Engineer: How does a binder grip a surface where acidic side chains sit beside polar and greasy patches of helix and loop? That is the problem posed by this site on an Armatimonas transcriptional regulator with an XRE-family HTH domain. The binder is a nanobody, numbered sequentially rather than by an antibody scheme.

Target: MPRGAPRLRTEQDQQNLVGPTVKATRKQLALTQDALCARLATATSGRWSPTIFDIYRIESQRRIVSDMELLALAIALECDLYDLLGTTKEATTLPG

Starting binder: QVQLVESGGGLVQAGGSLRLSCAASGALSDFYTVTWFRQAPGKEREFVAAVKRRRGRTTYLPSVKGRFTISRDNAKNTVYLQMSSLKPEDTAVYYCGGLRRKGGGGFGPDEYWGQGTQVTVSS

Computed backbone of the complex, before any changes:
């Protein structure tokens, strides 16, 4: 294993923290997964054109979300990063 | 306990107006999205309007745009839906939903829903 420690995951083996919030916020705005894809392409000037498969995997926490993708999601869903993480700046531990 | 409670529904004649209220028992400023939905008998729940905490951005169902106005008043912990030029097709139970961050070091969304308020528009 040439590249260091395994990637950090939750105790439930989930690959991101934001998926549930992405889904809940998208549904509250009445956006389909396709509509979110379109917003993400706009927010990134076409540099990221995810498919509905990508959105499904993000929302179900079965895909890593990069910091750039996290920012794109925040722009597309019109919320800040703490809103997407679903926590406050006072958090001192990661979810187990 | 954080709750959302709708009020202001009732019976009104076509062309009339009503103002619905969605009162938060906690701080409304913690809610980053508040949305009104409606559901008529035998139909699926339908998005009506949303208001974001950030910059007060609003979004409307096309068929109500220009007739309905959503607003938030953080001092009164209340989101309003001002409905004007009401039509019989606007008859539904109106629900308020909201999203906020988990408190206490938790992660993920906290989603809240009210019980609904009936709006009936007679011809």
């Amino acid at each position: 294993m040439p590249r260091g420690a395994p990637r950090l995951r939750t105790e439930q083996d989930q690959q991101n923290l934001v998926g549930p919030t992405v889904k809940a916020t998208r549904k509250q705005l009445a956006l389909t997964q396709d509509a979110l894809c379109a917003r993400l392409a706009t927010a990134t000037s076409g540099r990221w054109s995810p498919t509905i498969f990508d959105i499904y995997r993000i929302e179900s926490q079965r895909r890593i979300v990069s910091d750039m993708e996290l920012l794109a999601l925040a722009i597309a869903l019109e919320c800040d990063l703490y809103d997407l993480l679903g926590t406050t700046k006072e958090a001192t531990t990661l979810p187990g | 306990q954080v709750q959302l409670v709708e009020s202001g529904g009732g019976l009104v004649q076509a062309g009339g107006s009503l103002r619905l209220s969605c009162a938060a028992s906690g701080a409304l400023s913690d809610f980053y999205t508040v949305t009104w939905f409606r559901q008529a008998p035998g139909k699926e729940r339908e998005f009506v309007a949303a208001v974001k905490r950030r910059r007060g951005r609003t979004t409307y169902l096309p068929s109500v745009k220009g007739r309905f106005t959503i607003s938030r008043d953080n001092a009164k912990n209340t989101v309003y839906l001002q409905m004007s030029s009401l039509k019989p097709e606007d008859t539904a139970v109106y629900y308020c939903g909201g999203l906020r961050r988990k408190g206490g070091g938790g992660f993920g969304p906290d989603e809240y829903w009210g019980q609904g308020t009936q709006v009936t528009v007679s011809s």

Analyst: Charged and polar groups need partners to replace the water they lose, and nonpolar groups need a close fit. Every structure and effect here is a computed prediction, with no lab measurement behind it. Each variant is built on and compared with the incumbent, the best design so far.

Engineer: In the binder's CDR3, R101 forms salt bridges with target D80 and D83 and lies against Y82, D83, G86 and T87. Does R101Q improve affinity?

Analyst: No, predicted affinity drops. Glutamine hydrogen-bonds to target T21 and the D83 backbone and touches G86, but both salt bridges go, as does the one from binder R53 to target D80. Neutral hydrogen bonds seem a poor exchange beside two aspartates. The starting design stays.

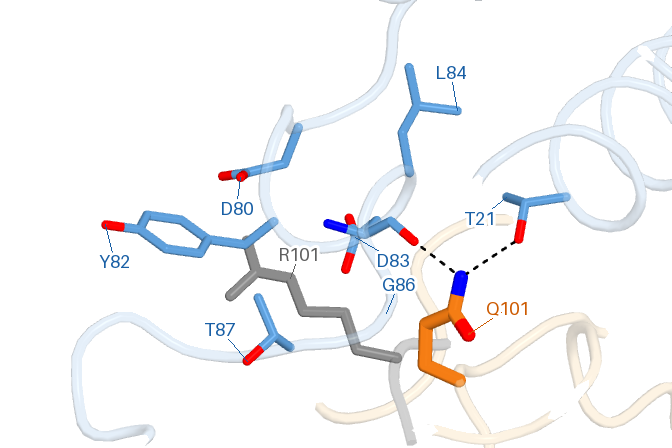
R101Q, with the old side chain gray, the new one orange and target residues blue, including T21, D80, D83 and G86. Each close-up shows one of several predicted models, with close polar atoms joined by dashes; the text follows the consensus of the predictions, so the two can differ.

Engineer: Binder R53, in CDR2, pairs with the same target aspartates, D80 and D83. Judge the R53V variant: does binding drop?

Analyst: Yes, modelled binding drops sharply, so R53 is kept. No reliable placement of the binder emerges. Presumably valine, short and uncharged, cannot replace either ion pair.

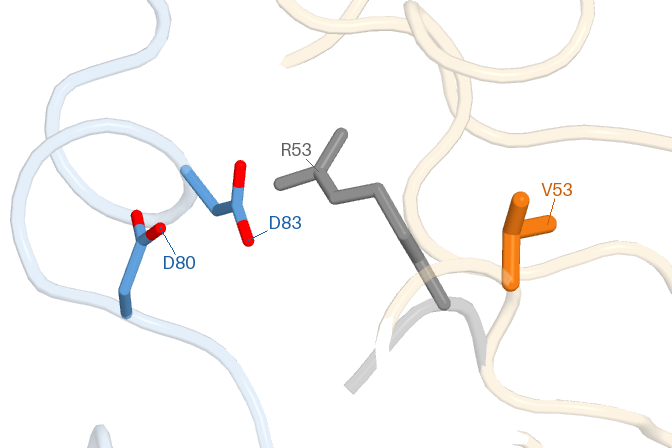
R53V laid onto the earlier design's pose, with target D80 and D83.

Engineer: Back at binder R101, with its salt bridges to target D80 and D83, is R101Y expected to increase affinity?

Analyst: No, a large decrease is expected, and the incumbent stands. The bound arrangement is too uncertain to describe. Like glutamine, tyrosine gives up the charge, and its rigid ring may also be harder to accommodate.

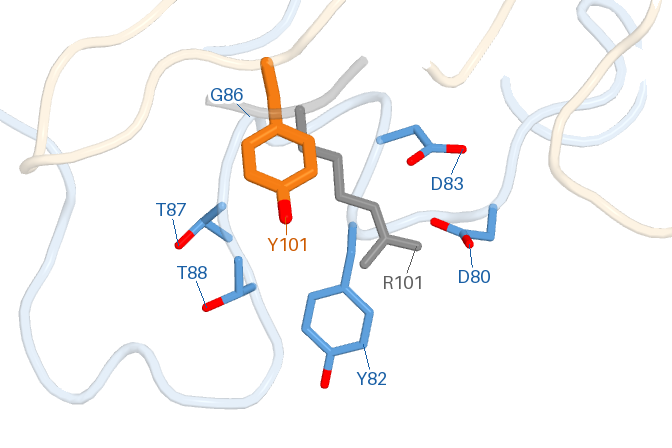
R101Y with target D80, Y82, D83, G86, T87 and T88.

Engineer: Binder R54, in CDR2, only grazes target E78 and C79. Is R54L bad news for binding?

Analyst: No, the prediction is good news, and this variant becomes the incumbent. Leucine settles against target E78 and C79, and binder R57 adds packing with E78, although two CDR3 backbone hydrogen bonds to target L85 and G86 disappear. A compact hydrophobic group probably suits the cysteine and the glutamate's carbon stem better than an arginine that makes no salt bridge with them.

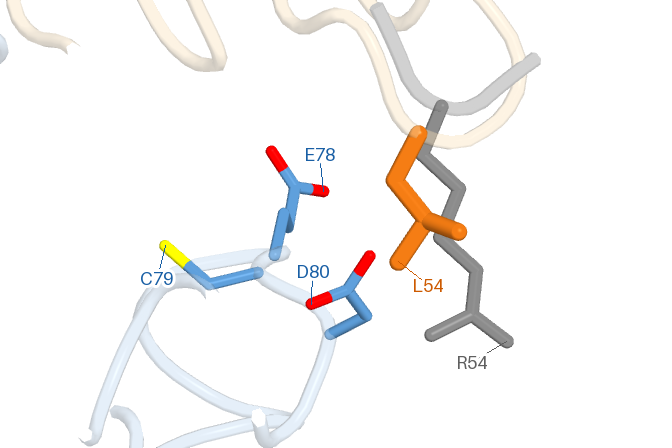
R54L with target E78, C79 and D80.

Engineer: In CDR3, binder P109 rests on P20, T21 and A24 of a target helix. Does P109V improve affinity?

Analyst: No, computed affinity drops, so proline stays. Of those target contacts, valine retains only T21. The proline ring likely both fits the helix surface and restrains the binder's loop.

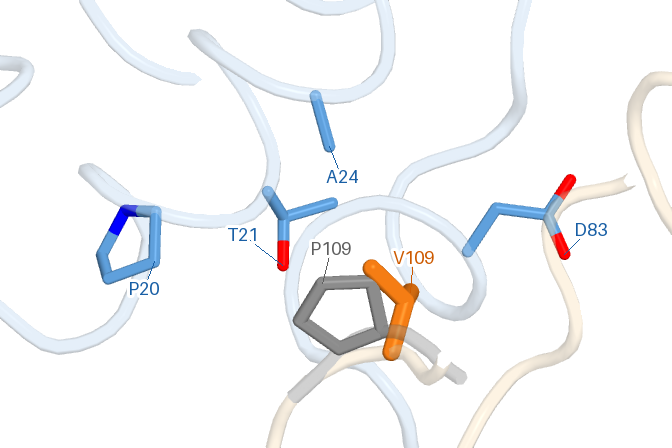
P109V with target P20, T21, A24 and D83.

Engineer: Binder G97, at the base of CDR3, sits just within reach of target Q28. Judge G97Y: does binding drop?

Analyst: Yes, predicted binding drops steeply, and the substitution is discarded. There is no dependable complex to inspect. Binder T35, F37, L99 and E111 already surround target Q28, so there may be no room for another ring.

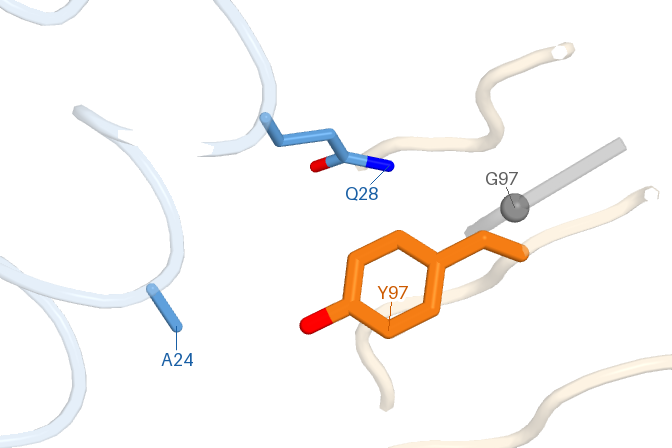
G97Y with target A24 and Q28.

Engineer: R53M puts a long, flexible side chain where the binder's arginine bridges target D80 and D83. Is it expected to increase affinity?

Analyst: No, a large decrease is expected, and arginine remains. The binder finds no convincing position on the target. Methionine has much of arginine's reach and none of its charge, which suggests that reach alone is insufficient.

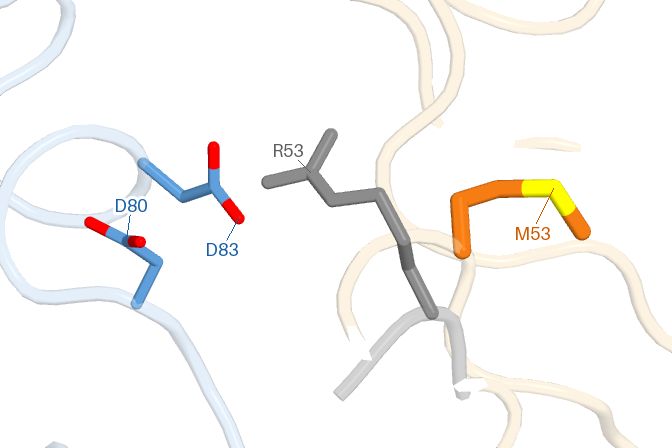
R53M with target D80 and D83.

Engineer: R53T offers those two target aspartates a hydroxyl in place of the binder's salt bridges. Is that bad news for binding?

Analyst: Yes, very bad news in the prediction, so the incumbent holds. Threonine makes no consistent target contact. Binder L54 also loses its packing with target E78, and binder R101 loses its D80 salt bridge and Y82 packing. Threonine is probably too short, and arginine may help seat the other contacts.

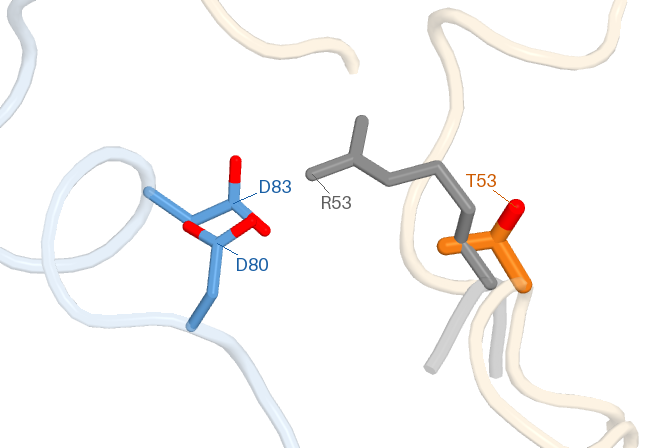
R53T with target D80 and D83.

Engineer: Binder G105, in the glycine run of CDR3, has no persistent contact with the target. Does G105L improve affinity?

Analyst: No, modelled affinity drops, and glycine is retained. Leucine finds no lasting partner either. Binder F107 gains target G96, but binder P109 loses target P20, and binder E111 loses its hydrogen bond to target Q28. The cost looks indirect, perhaps because the loop needs glycine's backbone freedom.

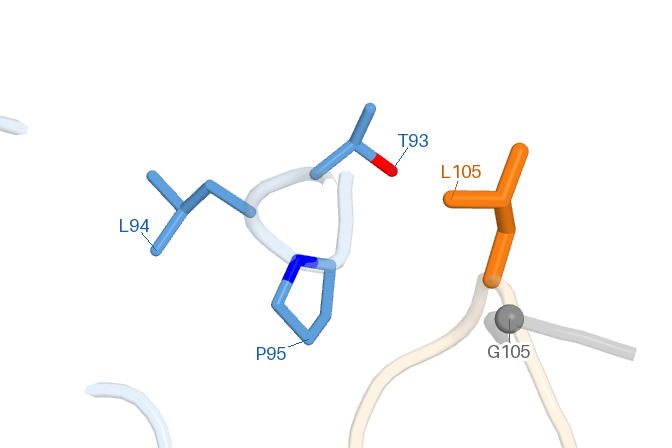
G105L, with the old binder laid onto the new pose, and target T93, L94 and P95.

Engineer: In CDR1, binder T33 brushes target T25, Q28 and L29. Judge the T33V variant: does binding drop?

Analyst: No, predicted binding climbs, and T33V joins R54L in the incumbent. Valine itself only skims target Q28 and L29. Binder K52 gains packing with target L29 and a salt bridge with E78 while losing its hydrogen bond to the L77 backbone, and binder R57 loses its E78 packing. Exchanging a hydroxyl for a methyl may suit the nearby leucine and let K52 resettle, though valine's own contacts explain little.

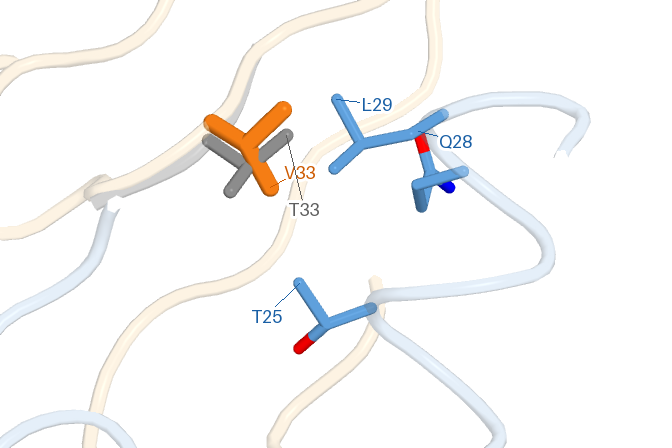
T33V with target T25, Q28 and L29.

Engineer: Its CDR1 neighbor Y32 hydrogen-bonds to target T25 and leans on T25, C79 and D83. Is Y32E expected to increase affinity?

Analyst: No, a large decrease is expected, so tyrosine stays. No trustworthy binding geometry results. A plausible cause is that glutamate removes the ring while bringing negative charge close to target D83.

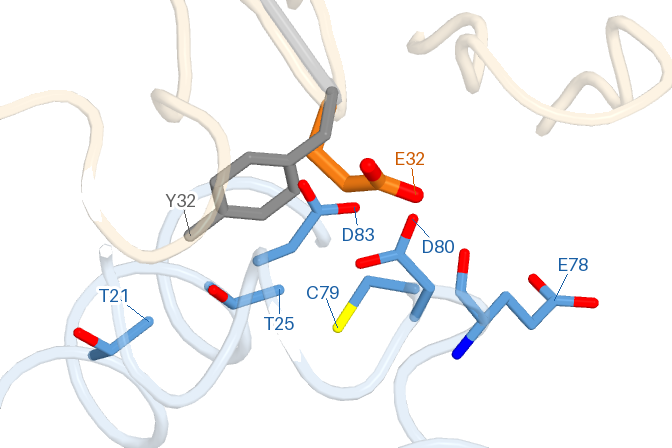
Y32E laid onto the earlier design's pose, with target residues including T25, C79, D80 and D83.

Engineer: Binder F107, in CDR3, nestles against target L17, T87 and P95. Is F107Y bad news for binding?

Analyst: No, it is predicted to be neither good nor bad, and the incumbent is unchanged. Tyrosine lies against target G96 instead, and binder R101 loses its packing with target G86. The phenylalanine's particular contacts appear dispensable.

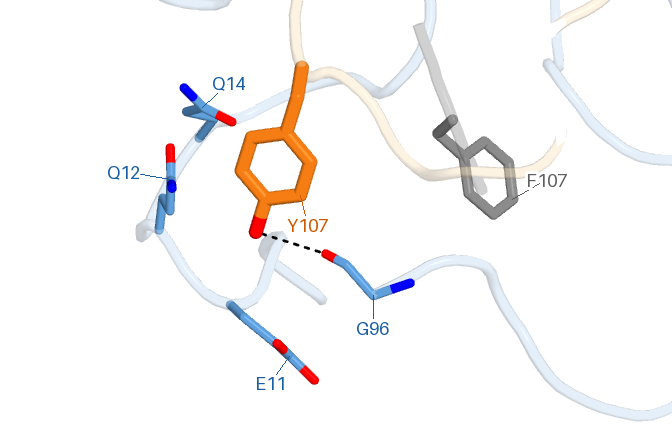
F107Y, with the old binder laid onto the new pose, and target E11, Q12, Q14 and G96.

Engineer: Consider binder R53 again, paired with target D80 and D83. Does R53L improve affinity?

Analyst: No, computed affinity falls a long way, and R53 is kept. The complex is too ill-defined to assign contacts. Leucine is favored at binder position 54, but here it would face two carboxylates and presumably leave their charge uncompensated.

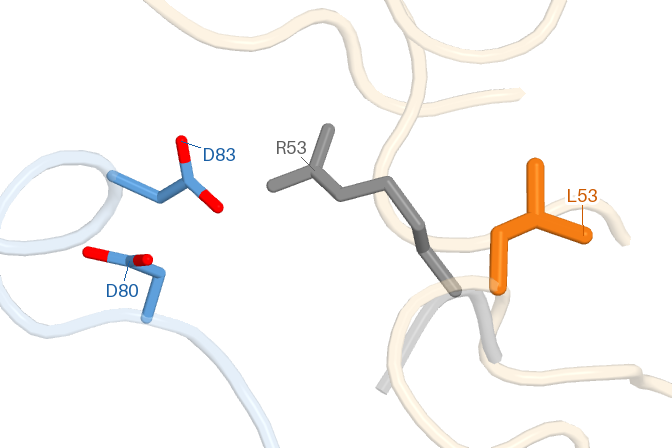
R53L with target D80 and D83.

Engineer: F107M replaces the binder's ring against target L17, T87 and P95 with a flexible chain. Judge this variant: does binding drop?

Analyst: No, modelled binding holds steady, and the incumbent keeps F107. Methionine merely grazes target P20. New hydrogen bonds link the binder's G97 backbone to target Q28 and binder R101 to the target's T87 backbone, while binder K52 and P109 lose packing with target L29 and P20, respectively. These shifts may cancel, and a ring seems unnecessary here.

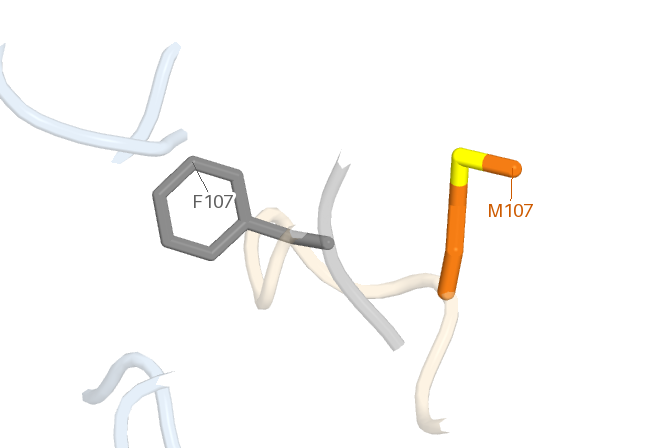
F107M, with the old binder laid onto the new pose and no target residue close enough to draw.

Engineer: Binder Y32 has its hydrogen bond to target T25 and its packing with T25, C79 and D83. Is Y32H expected to increase affinity?

Analyst: No, essentially no change is expected, so Y32 remains. Histidine keeps the hydrogen bond and the packing with target T25 and D83, but not C79. Binder G108 gains a backbone hydrogen bond with target L85, while binder R101 loses its D80 salt bridge and Y82 packing, and binder P109 loses target A24. Set beside glutamate, this suggests that a hydrogen-bonding ring without negative charge is enough.

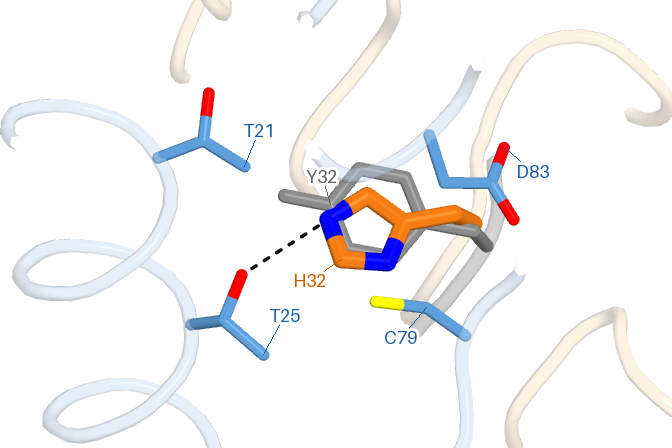
Y32H with target T21, T25, C79 and D83.

Engineer: Binder G106, in CDR3, makes only glancing contact with target G86 and T87. Is G106S bad news for binding?

Analyst: No, the prediction is neither good nor bad, and serine is not carried forward. It touches the same two residues just as lightly. There seems to be room for a small side chain, but little for it to do.

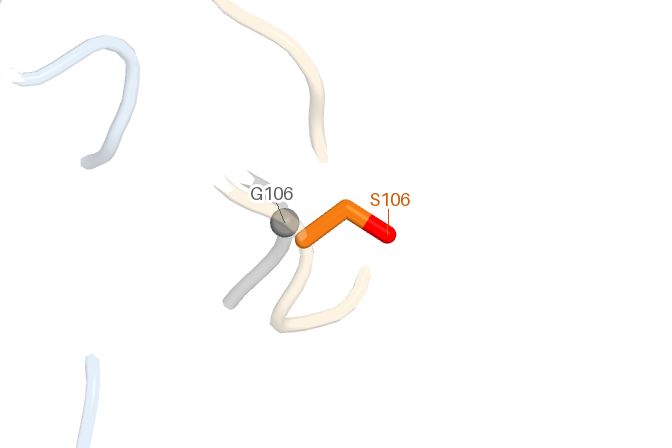
G106S, with no target residue close enough to draw.

Engineer: R53Y puts a ring with a hydroxyl where the binder forms salt bridges to target D80 and D83. Does it improve affinity?

Analyst: No, predicted affinity drops heavily, and the incumbent stands. Tyrosine has no stable target contact. Binder R101 loses packing with target Y82 and G86, and binder P109 with target P20, although binder F107 picks up target T10. As with the other substitutions here, the missing positive charge is the likeliest cause.

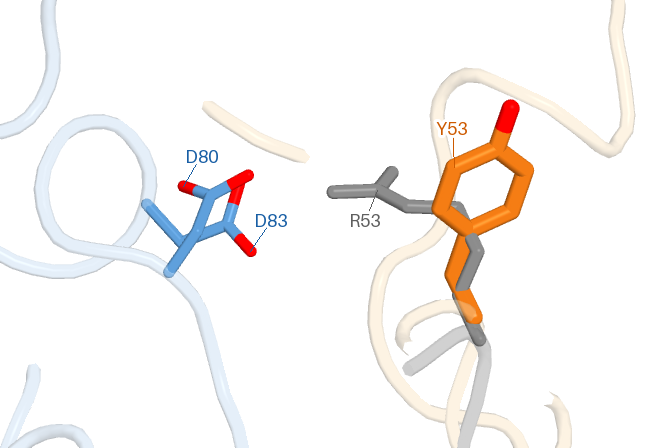
R53Y with target D80 and D83.

Engineer: Which design is best overall?

Analyst: The one carrying R54L and T33V. Its predicted binding is far better than that of the starting design, though confidence in the modelled interface is moderate.

Final binder: QVQLVESGGGLVQAGGSLRLSCAASGALSDFYVVTWFRQAPGKEREFVAAVKRLRGRTTYLPSVKGRFTISRDNAKNTVYLQMSSLKPEDTAVYYCGGLRRKGGGGFGPDEYWGQGTQVTVSS

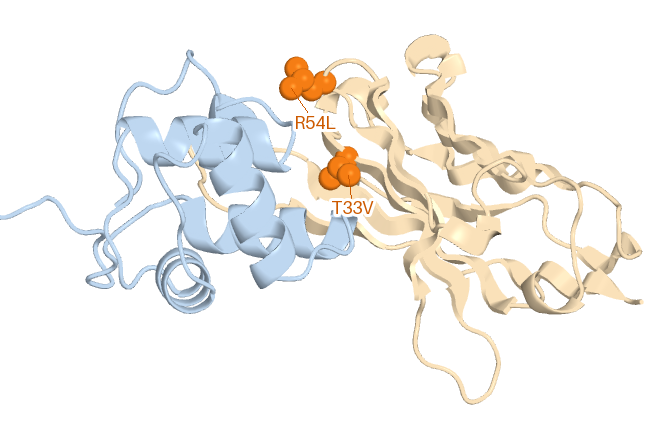
The whole final complex, with the target pale blue, the binder pale orange and the side chains changed by T33V and R54L as orange spheres.

Engineer: What does this target want from a binder?

Analyst: Above all, the predictions favor long, positive side chains facing target D80 and D83, supplied by binder R53 and R101. Every neutral replacement tried at either position lowers predicted binding. Binder K52 and R57 pair with target E78 in the same way. Beside these charges, modest hydrophobic groups are favored: leucine at binder 54, against target E78 and C79, and valine at binder 33, near target L29.

Along the target helix from P20 to L29, the predictions favor proline at binder 109 and a hydrogen-bonding ring, tyrosine or histidine, at binder 32. Elsewhere in the binder, position 107 tolerates tyrosine or methionine and 106 tolerates serine, without gain. The things to avoid are neutralizing R53 or R101, putting an acid at 32, and replacing the glycines at 97 or 105 with bulky residues, even though those glycines make little or no contact with the target.